The target is a MafI family immunity protein from Xanthomonas.

Target sequence: MSIYMTTIKIISLIQKFSDRLNKILIEGVLDYVNNGEAKLAFEILCDHLSEYEINISSSEYNEAAELALQLGFEMKNPPFKYLEQLKNDGVTDLT

Starting nanobody, numbered sequentially along the chain: DVQLVESGGGLVQPGGSLRLSCAASGRTSSIEVQGWFRQAPGKEREFIGAIEWSPPSFYYALSEYGRFTISRDNSKNTLYLQMNSLRPEDTAVYYCAAIVPLSYRGQTVKLYWGQGTLVTVSS

Computed backbone of the complex, before any changes:
Amino acid sequence: MSIYMTTIKIISLIQKFSDRLNKILIEGVLDYVNNGEAKLAFEILCDHLSEYEINISSSEYNEAAELALQLGFEMKNPPFKYLEQLKNDGVTDLT
Amino acid sequence: DVQLVESGGGLVQPGGSLRLSCAASGRTSSIEVQGWFRQAPGKEREFIGAIEWSPPSFYYALSEYGRFTISRDNSKNTLYLQMNSLRPEDTAVYYCAAIVPLSYRGQTVKLYWGQGTLVTVSS
């Protein structure tokens, strides 16, 4: 997977959280992408999800985990190690 | 710099079809990925799909796979979005995006957006 297609996937993931994270936080993360820092933007997004304890679906977790591996991150390290506990078992992640 | 201009939006009835175009100009040979997003009133901007040029590959959001098809005409530097079986919930402003490398080693990229084209699906 190229970094270019990975960047599109990062943007897609950021936009899925527009309703769950403060607008200023989302705009800040997208600003990093717009300035050529998509990898940092992804890391900061995951840090925000963990810090604010945002519920995520299993599908969203799998997307983040795949991106982390593609970007060379280890899931055992912060902030990524905290993402699995954010998964919401069937309350809001289905629709 | 790269400039993207979307066109082809308009009013269409449910069940209809529409083809959007995104004309690229400027340093278009530097584009590595182009894609489509949309933003419905009161909602976040949503990814539809993208095409990578070298090697050619496609990536679609799962919810839109099957009704929407992305294609590109290299001779015209134009990206297309074919939308079939349109529904009122497809009403949105549709945006084209492009990814250009800022560094030859591929570590940093620049994201370009078009101005958008409005699609209204209504009887």

Nothing here is measured in a lab: every structure and every effect on binding is a model's prediction.

## Round 1: Ile99 to Leu

Does mutating the binder's Ile99 to Leu cost us any binding?

Prediction: Yes, binding weakens, and the starting design remains the current lead.

Ile99, in CDR3, rests against Tyr4, Thr7 and Ile8 on a target helix. Leucine only moves a branch of the side chain, yet the variant cannot be placed reliably on the target, so the cause is unclear.

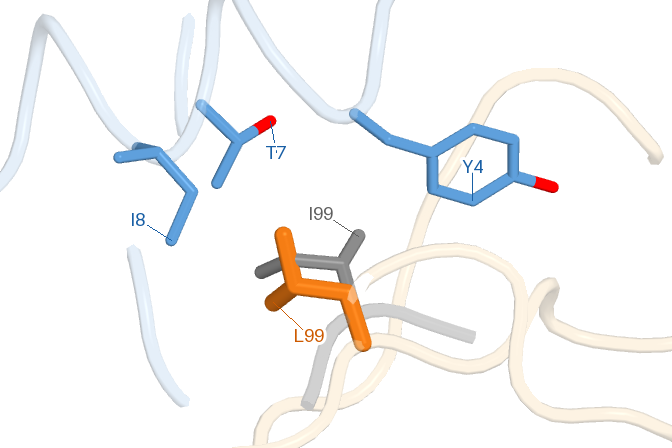
Ile99 to Leu, with the old side chain in gray, the new one in orange, and target Tyr4, Thr7 and Ile8 in blue. Here and below, any dashes link polar atoms that lie close in one sampled model; the text counts only contacts that most of the models share.

## Round 2: Thr108 to Arg

Is Thr108 to Arg a gain-of-affinity mutation?

Prediction: No, affinity is about the same, so the current lead stays.

Thr108, in CDR3, lies against Gly36 in a target loop. The longer, positively charged arginine forms a salt bridge with target Glu37. Such pairs compete with water, which may explain why this one brings no clear benefit.

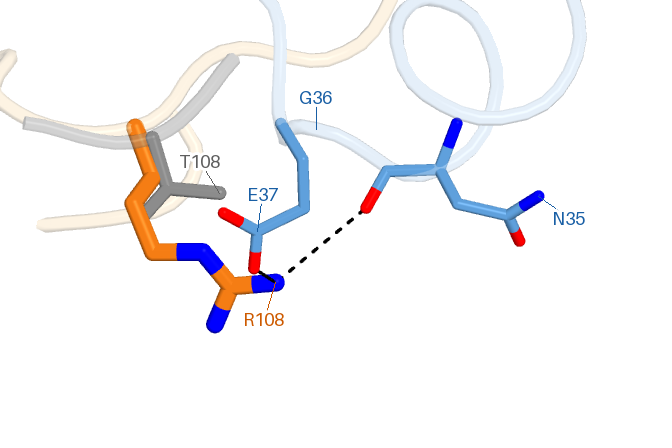
Thr108 to Arg, with target Asn35, Gly36 and Glu37.

## Round 3: Tyr59 to Trp

Does the Tyr59 to Trp variant retain, exceed or fall short of the current lead's binding?

Prediction: It retains it, and the mutation is not kept.

Tyr59, in CDR2, touches target Met5 and Lys9. Tryptophan finds no stable partner, and binder Val109 loses touch with target Thr7. Those contacts appear to be dispensable here.

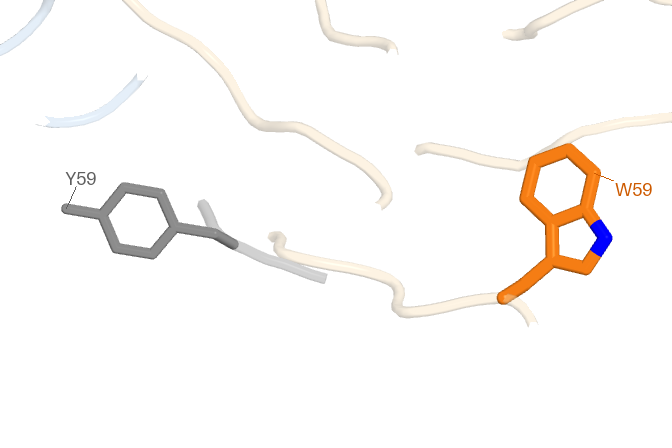
Tyr59 to Trp, with the old binder laid onto the new pose.

## Round 4: Pro101 to Met

What does Pro101 to Met do to binding?

Prediction: It weakens binding, so proline stays.

Pro101, in CDR3, sits against target Tyr4. With methionine, the model finds no convincing binding arrangement. Proline restricts the backbone, so replacing it may loosen a useful loop shape.

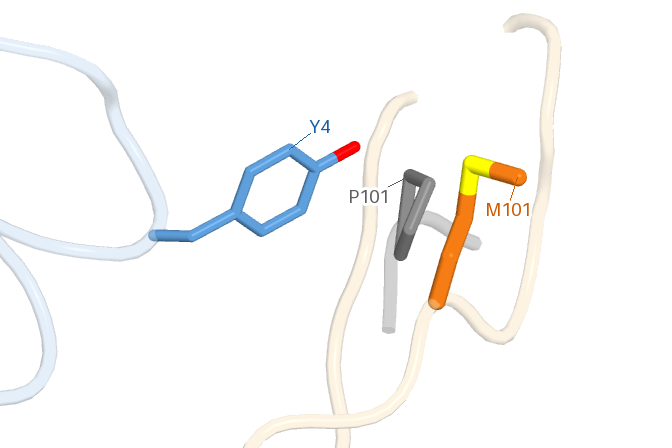
Pro101 to Met, with target Tyr4.

## Round 5: Lys110 to Leu

Is Lys110 to Leu likely to hurt the interaction?

Prediction: No, it probably stays the same. The current lead is unchanged.

Lys110, in CDR3, hydrogen-bonds to the backbone of target Asn34. Leucine has no polar side-chain group and only grazes that residue, suggesting the bond contributes little in this design.

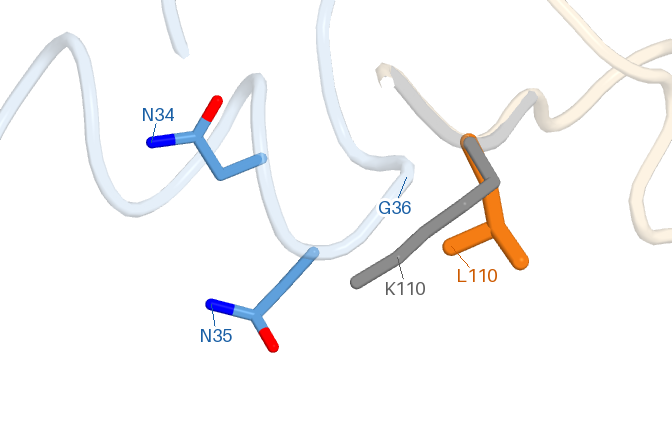
Lys110 to Leu, with target Asn34, Asn35 and Gly36.

## Round 6: Tyr59 to Arg and Lys110 to Arg

Do Tyr59 to Arg and Lys110 to Arg together cost us any binding?

Prediction: Yes, binding drops, and neither is kept.

In the current lead, Tyr59 meets target Met5 and Lys9, while Lys110 bonds to target Asn34. The double mutant yields no trustworthy complex to compare, and we cannot blame either arginine individually.

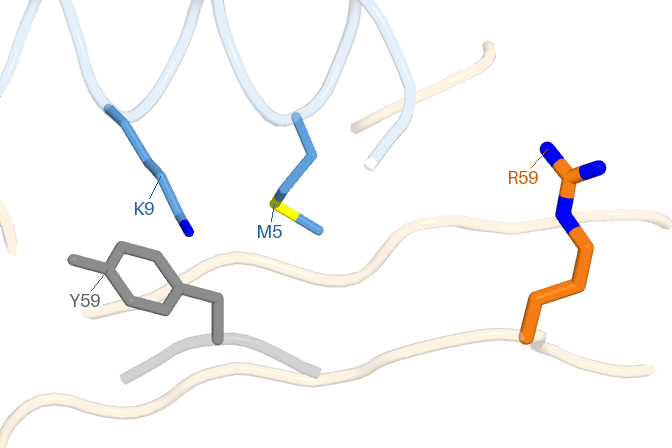
Tyr59 to Arg, with the variant laid onto the earlier pose beside target Met5 and Lys9.

## Round 7: Val33 to Phe

Does Val33 to Phe bring a gain in affinity?

Prediction: Yes, affinity improves, and this becomes the current lead.

Both side chains at this CDR1 position contact target Tyr4, Met5 and Ile8, but the larger ring probably fills that hydrophobic patch better.

Elsewhere, binder Glu52 now meets target Tyr4, binder Val109 reaches target Ile3, and binder Lys110 hydrogen-bonds to target Asn35. In the framework, Phe37 loses target Ile11, while Glu44 leaves target Ser18 and Asp19, possibly easing repulsion between the two acids.

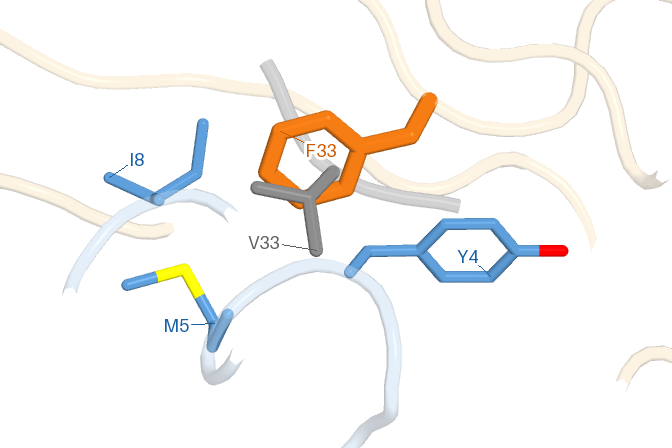
Val33 to Phe, with target Tyr4, Met5 and Ile8.

## Round 8: Pro101 to Val

Does the Pro101 to Val variant match, beat or fall short of the current lead's binding?

Prediction: It falls short and is set aside.

Pro101 now only brushes target Tyr4, and valine makes fuller contact. Binder Gln107 also gains target Ile3, but binder Val109 loses target Tyr4. Proline's effect on loop shape may matter more than its direct packing.

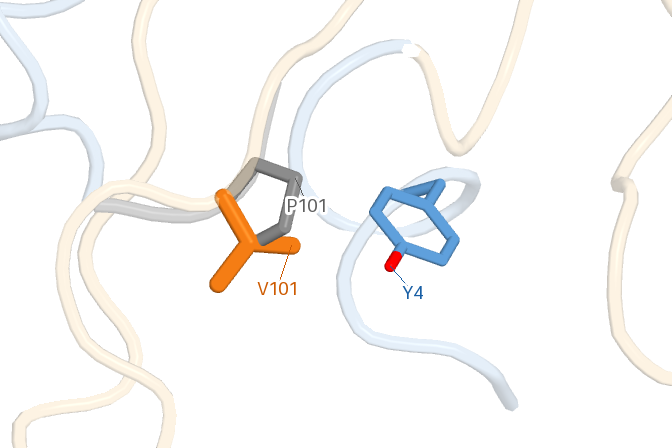
Pro101 to Val, with target Tyr4.

## Round 9: Ile99 to Leu and Thr108 to Arg

What do Ile99 to Leu and Thr108 to Arg do to binding together?

Prediction: They strengthen it, and both join the current lead.

By now Ile99 touches only Tyr4 on the target, while leucine also reaches Thr7. Thr108 hardly meets target Gly36, whereas arginine lies against it, hydrogen-bonds to its backbone and forms a salt bridge with target Glu37.

Neither mutation helps alone in the starting design. Phe33 may have changed how CDR3 sits, or the two may depend on each other; this round cannot divide the credit.

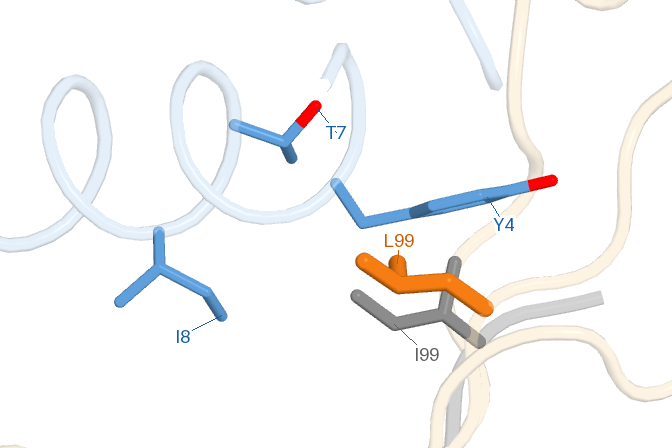
Ile99 to Leu, with target Tyr4, Thr7 and Ile8.

## Round 10: Leu111 to Asn

Would Leu111 to Asn hurt the interaction?

Prediction: Yes, it likely would, so leucine stays.

Leu111, in CDR3, nestles against target Asn34, and their backbones share a hydrogen bond. Asparagine preserves this and adds a hydrogen bond to the same residue, but binder Val109 loses target Thr7. The new bond may not repay the cost of pulling a polar group out of water.

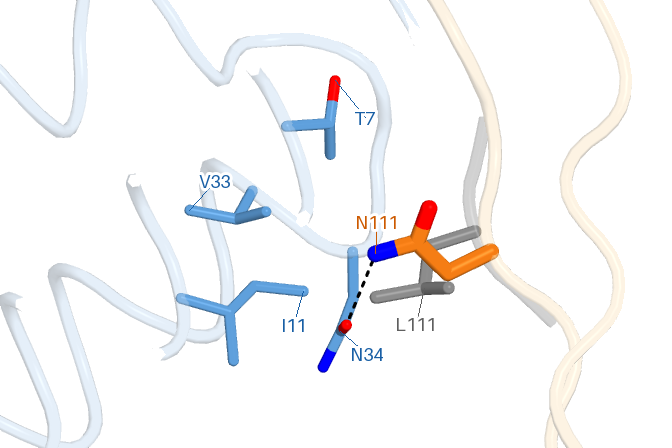
Leu111 to Asn, with target Thr7, Ile11, Val33 and Asn34.

## Round 11: Lys110 to His

Does Lys110 to His cost us anything in binding?

Prediction: Yes, some binding is lost, so lysine stays.

Lys110 now hydrogen-bonds to target Asn35. Histidine merely leans on that residue and bonds to the backbone of target Asn34 instead. The bond to Asn35 may be the more valuable one, which would fit leucine being harmless in round 5, before it forms.

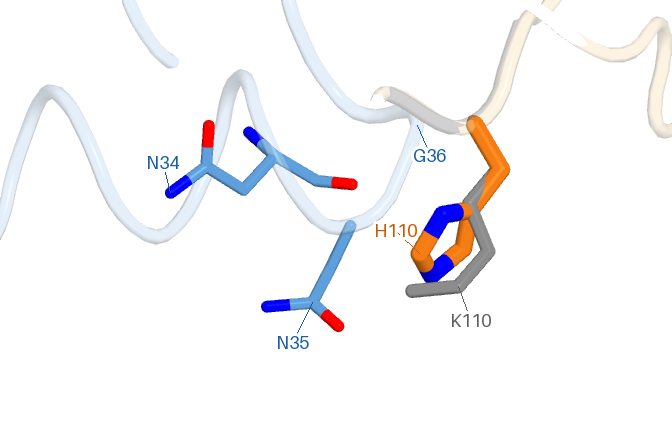
Lys110 to His, with target Asn34, Asn35 and Gly36.

## Round 12: Val109 to Gly

Is Val109 to Gly a gain-of-affinity mutation?

Prediction: No, it sharply reduces affinity and is discarded.

Val109, in CDR3, fits against target Ile3, Tyr4 and Thr7. Glycine loses that packing and only skims target Val33 and Gly36. Removing the side chain probably leaves a hydrophobic gap and makes the loop floppier.

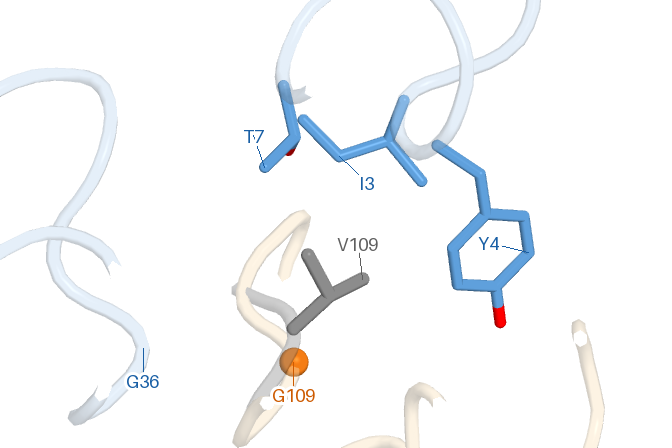
Val109 to Gly, with target Ile3, Tyr4, Thr7 and Gly36.

## Round 13: Glu32 to Gly

Does the Glu32 to Gly variant retain, exceed or fall short of the current lead's binding?

Prediction: It exceeds it and becomes the current lead.

Glu32, in CDR1, presses against target Tyr4, which glycine scarcely reaches. Binder Glu52 also loses its hydrogen bond to target Ser2. These contacts do not explain the gain; shedding a charge beside a hydrophobic patch or freeing the backbone might.

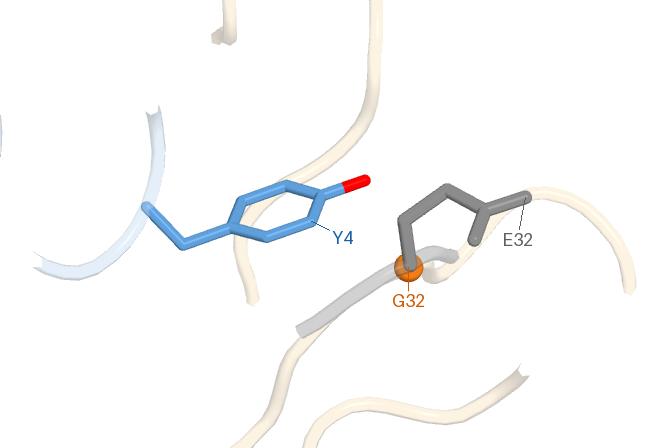
Glu32 to Gly, with target Tyr4.

## Round 14: Gly106 to Leu

What does Gly106 to Leu do to binding?

Prediction: It strengthens binding and is carried forward.

Gly106, in CDR3, makes glancing contact with target Ile3, and leucine has no lasting target contact. Its neighbors change, though: binder Tyr104 and Gln107 now meet target Ile3, and Tyr104 hydrogen-bonds to target Tyr4, while binder Val109 loses target Thr7. The benefit looks indirect, perhaps from a reshaped loop.

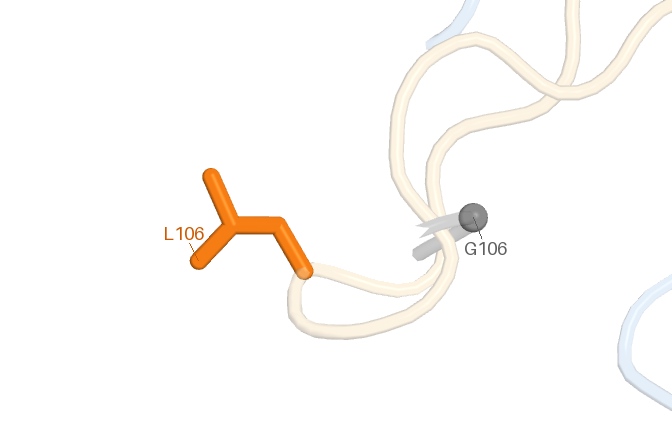
Gly106 to Leu, with the old binder laid onto the new pose.

## Round 15: Phe33 to Tyr and Lys110 to Phe

Are Phe33 to Tyr and Lys110 to Phe together likely to hurt the interaction?

Prediction: Yes, they likely hurt it badly. Neither is kept.

Tyrosine still contacts target Tyr4, Met5 and Ile8, but brings a hydroxyl to that greasy patch. Phe110 touches target Asn35 without lysine's hydrogen bond, and binder Leu111 loses target Val33. Either mutation, or both, could be responsible.

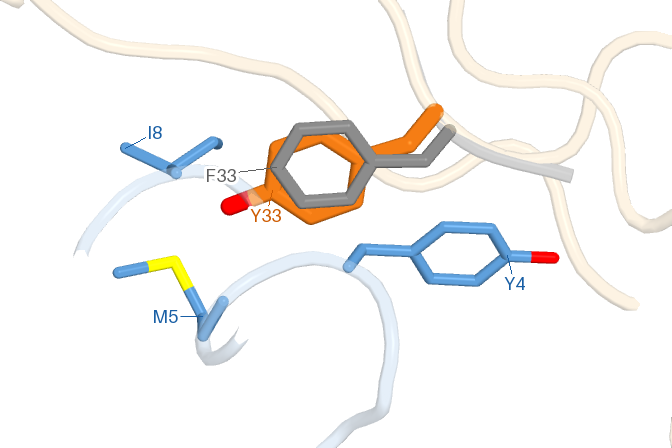
Phe33 to Tyr, with target Tyr4, Met5 and Ile8.

## Round 16: Glu52 to Phe

Does Glu52 to Phe cost us any binding?

Prediction: Yes, binding weakens, so glutamate stays.

In the current lead, Glu52 of CDR2 touches target Tyr4 and again hydrogen-bonds to target Ser2. Phenylalanine gives up the bond and lies against target Ser2, Tyr4 and Met5.

Binder Ala61 gains target Met5 and binder Val109 regains target Thr7, but binder Phe33 and Tyr59 lose Met5, and binder Leu111 loses target Val33. The ring may be displacing packing that already works.

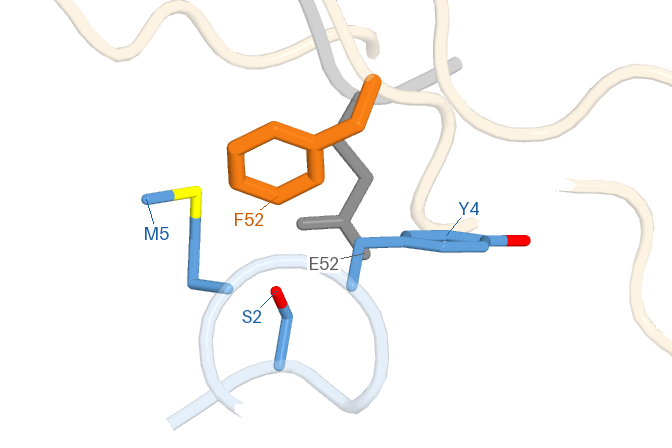
Glu52 to Phe, with target Ser2, Tyr4 and Met5.

## Round 17: Pro101 to His

Does Pro101 to His bring a gain in affinity?

Prediction: No, affinity falls steeply, and the current lead stands.

Histidine keeps proline's contact with target Tyr4 and adds a hydrogen bond to it. However, binder Tyr104 loses its own bond to that residue, and both it and binder Gln107 let go of target Ile3. Again, proline seems to organize the loop.

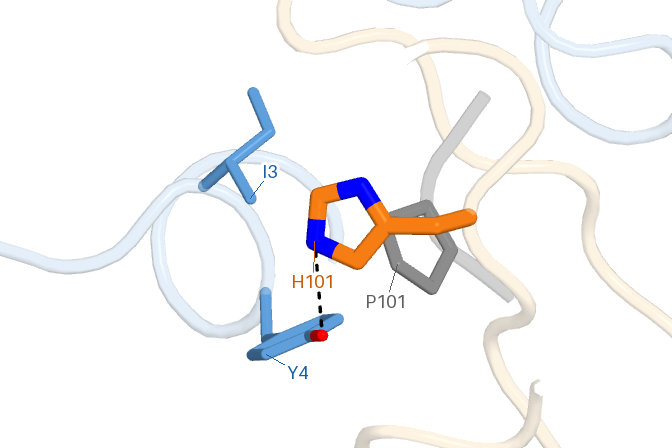
Pro101 to His, with target Ile3 and Tyr4.

## What this target wants

The best design overall: DVQLVESGGGLVQPGGSLRLSCAASGRTSSIGFQGWFRQAPGKEREFIGAIEWSPPSFYYALSEYGRFTISRDNSKNTLYLQMNSLRPEDTAVYYCAALVPLSYRLQRVKLYWGQGTLVTVSS

It carries Glu32 to Gly, Val33 to Phe, Ile99 to Leu, Gly106 to Leu and Thr108 to Arg. Its predicted binding is far better than the starting design's, and its interface is modelled with confidence.

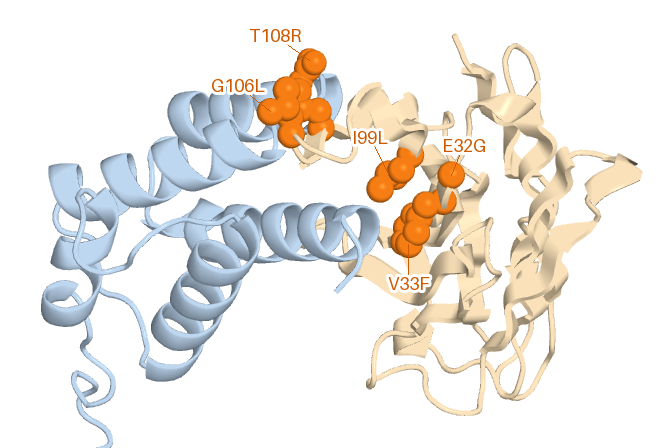
The final complex, with the target in pale blue, the binder in pale orange, and side chains that differ from the start as orange spheres.

The predictions favor hydrophobic cover for the target helix bearing Ile3, Tyr4, Met5, Thr7 and Ile8. On the binder, that means phenylalanine at 33, valine at 109 and an aliphatic side chain at 99, supported by Tyr104 and framework Phe37 and Phe47. Proline at 101, leucine at 106 and glycine at 32 are also preferred, possibly for the loop shapes they allow.

Around that patch, they favor polar partners: binder Glu52 for target Ser2, binder Lys110 for target Asn35, and binder Arg108 for target Gly36 and Glu37, though the arginine shows a benefit only alongside Leu99 with Phe33 present. Binder position 111, beside target Val33 and Asn34, does better as leucine than as asparagine.

They argue against replacing the binder's Pro101, stripping the side chain from Val109, putting phenylalanine at 52 or histidine at 110, and combining Tyr33 with Phe110. In these models, a new local contact often fails to pay when the packing around it suffers.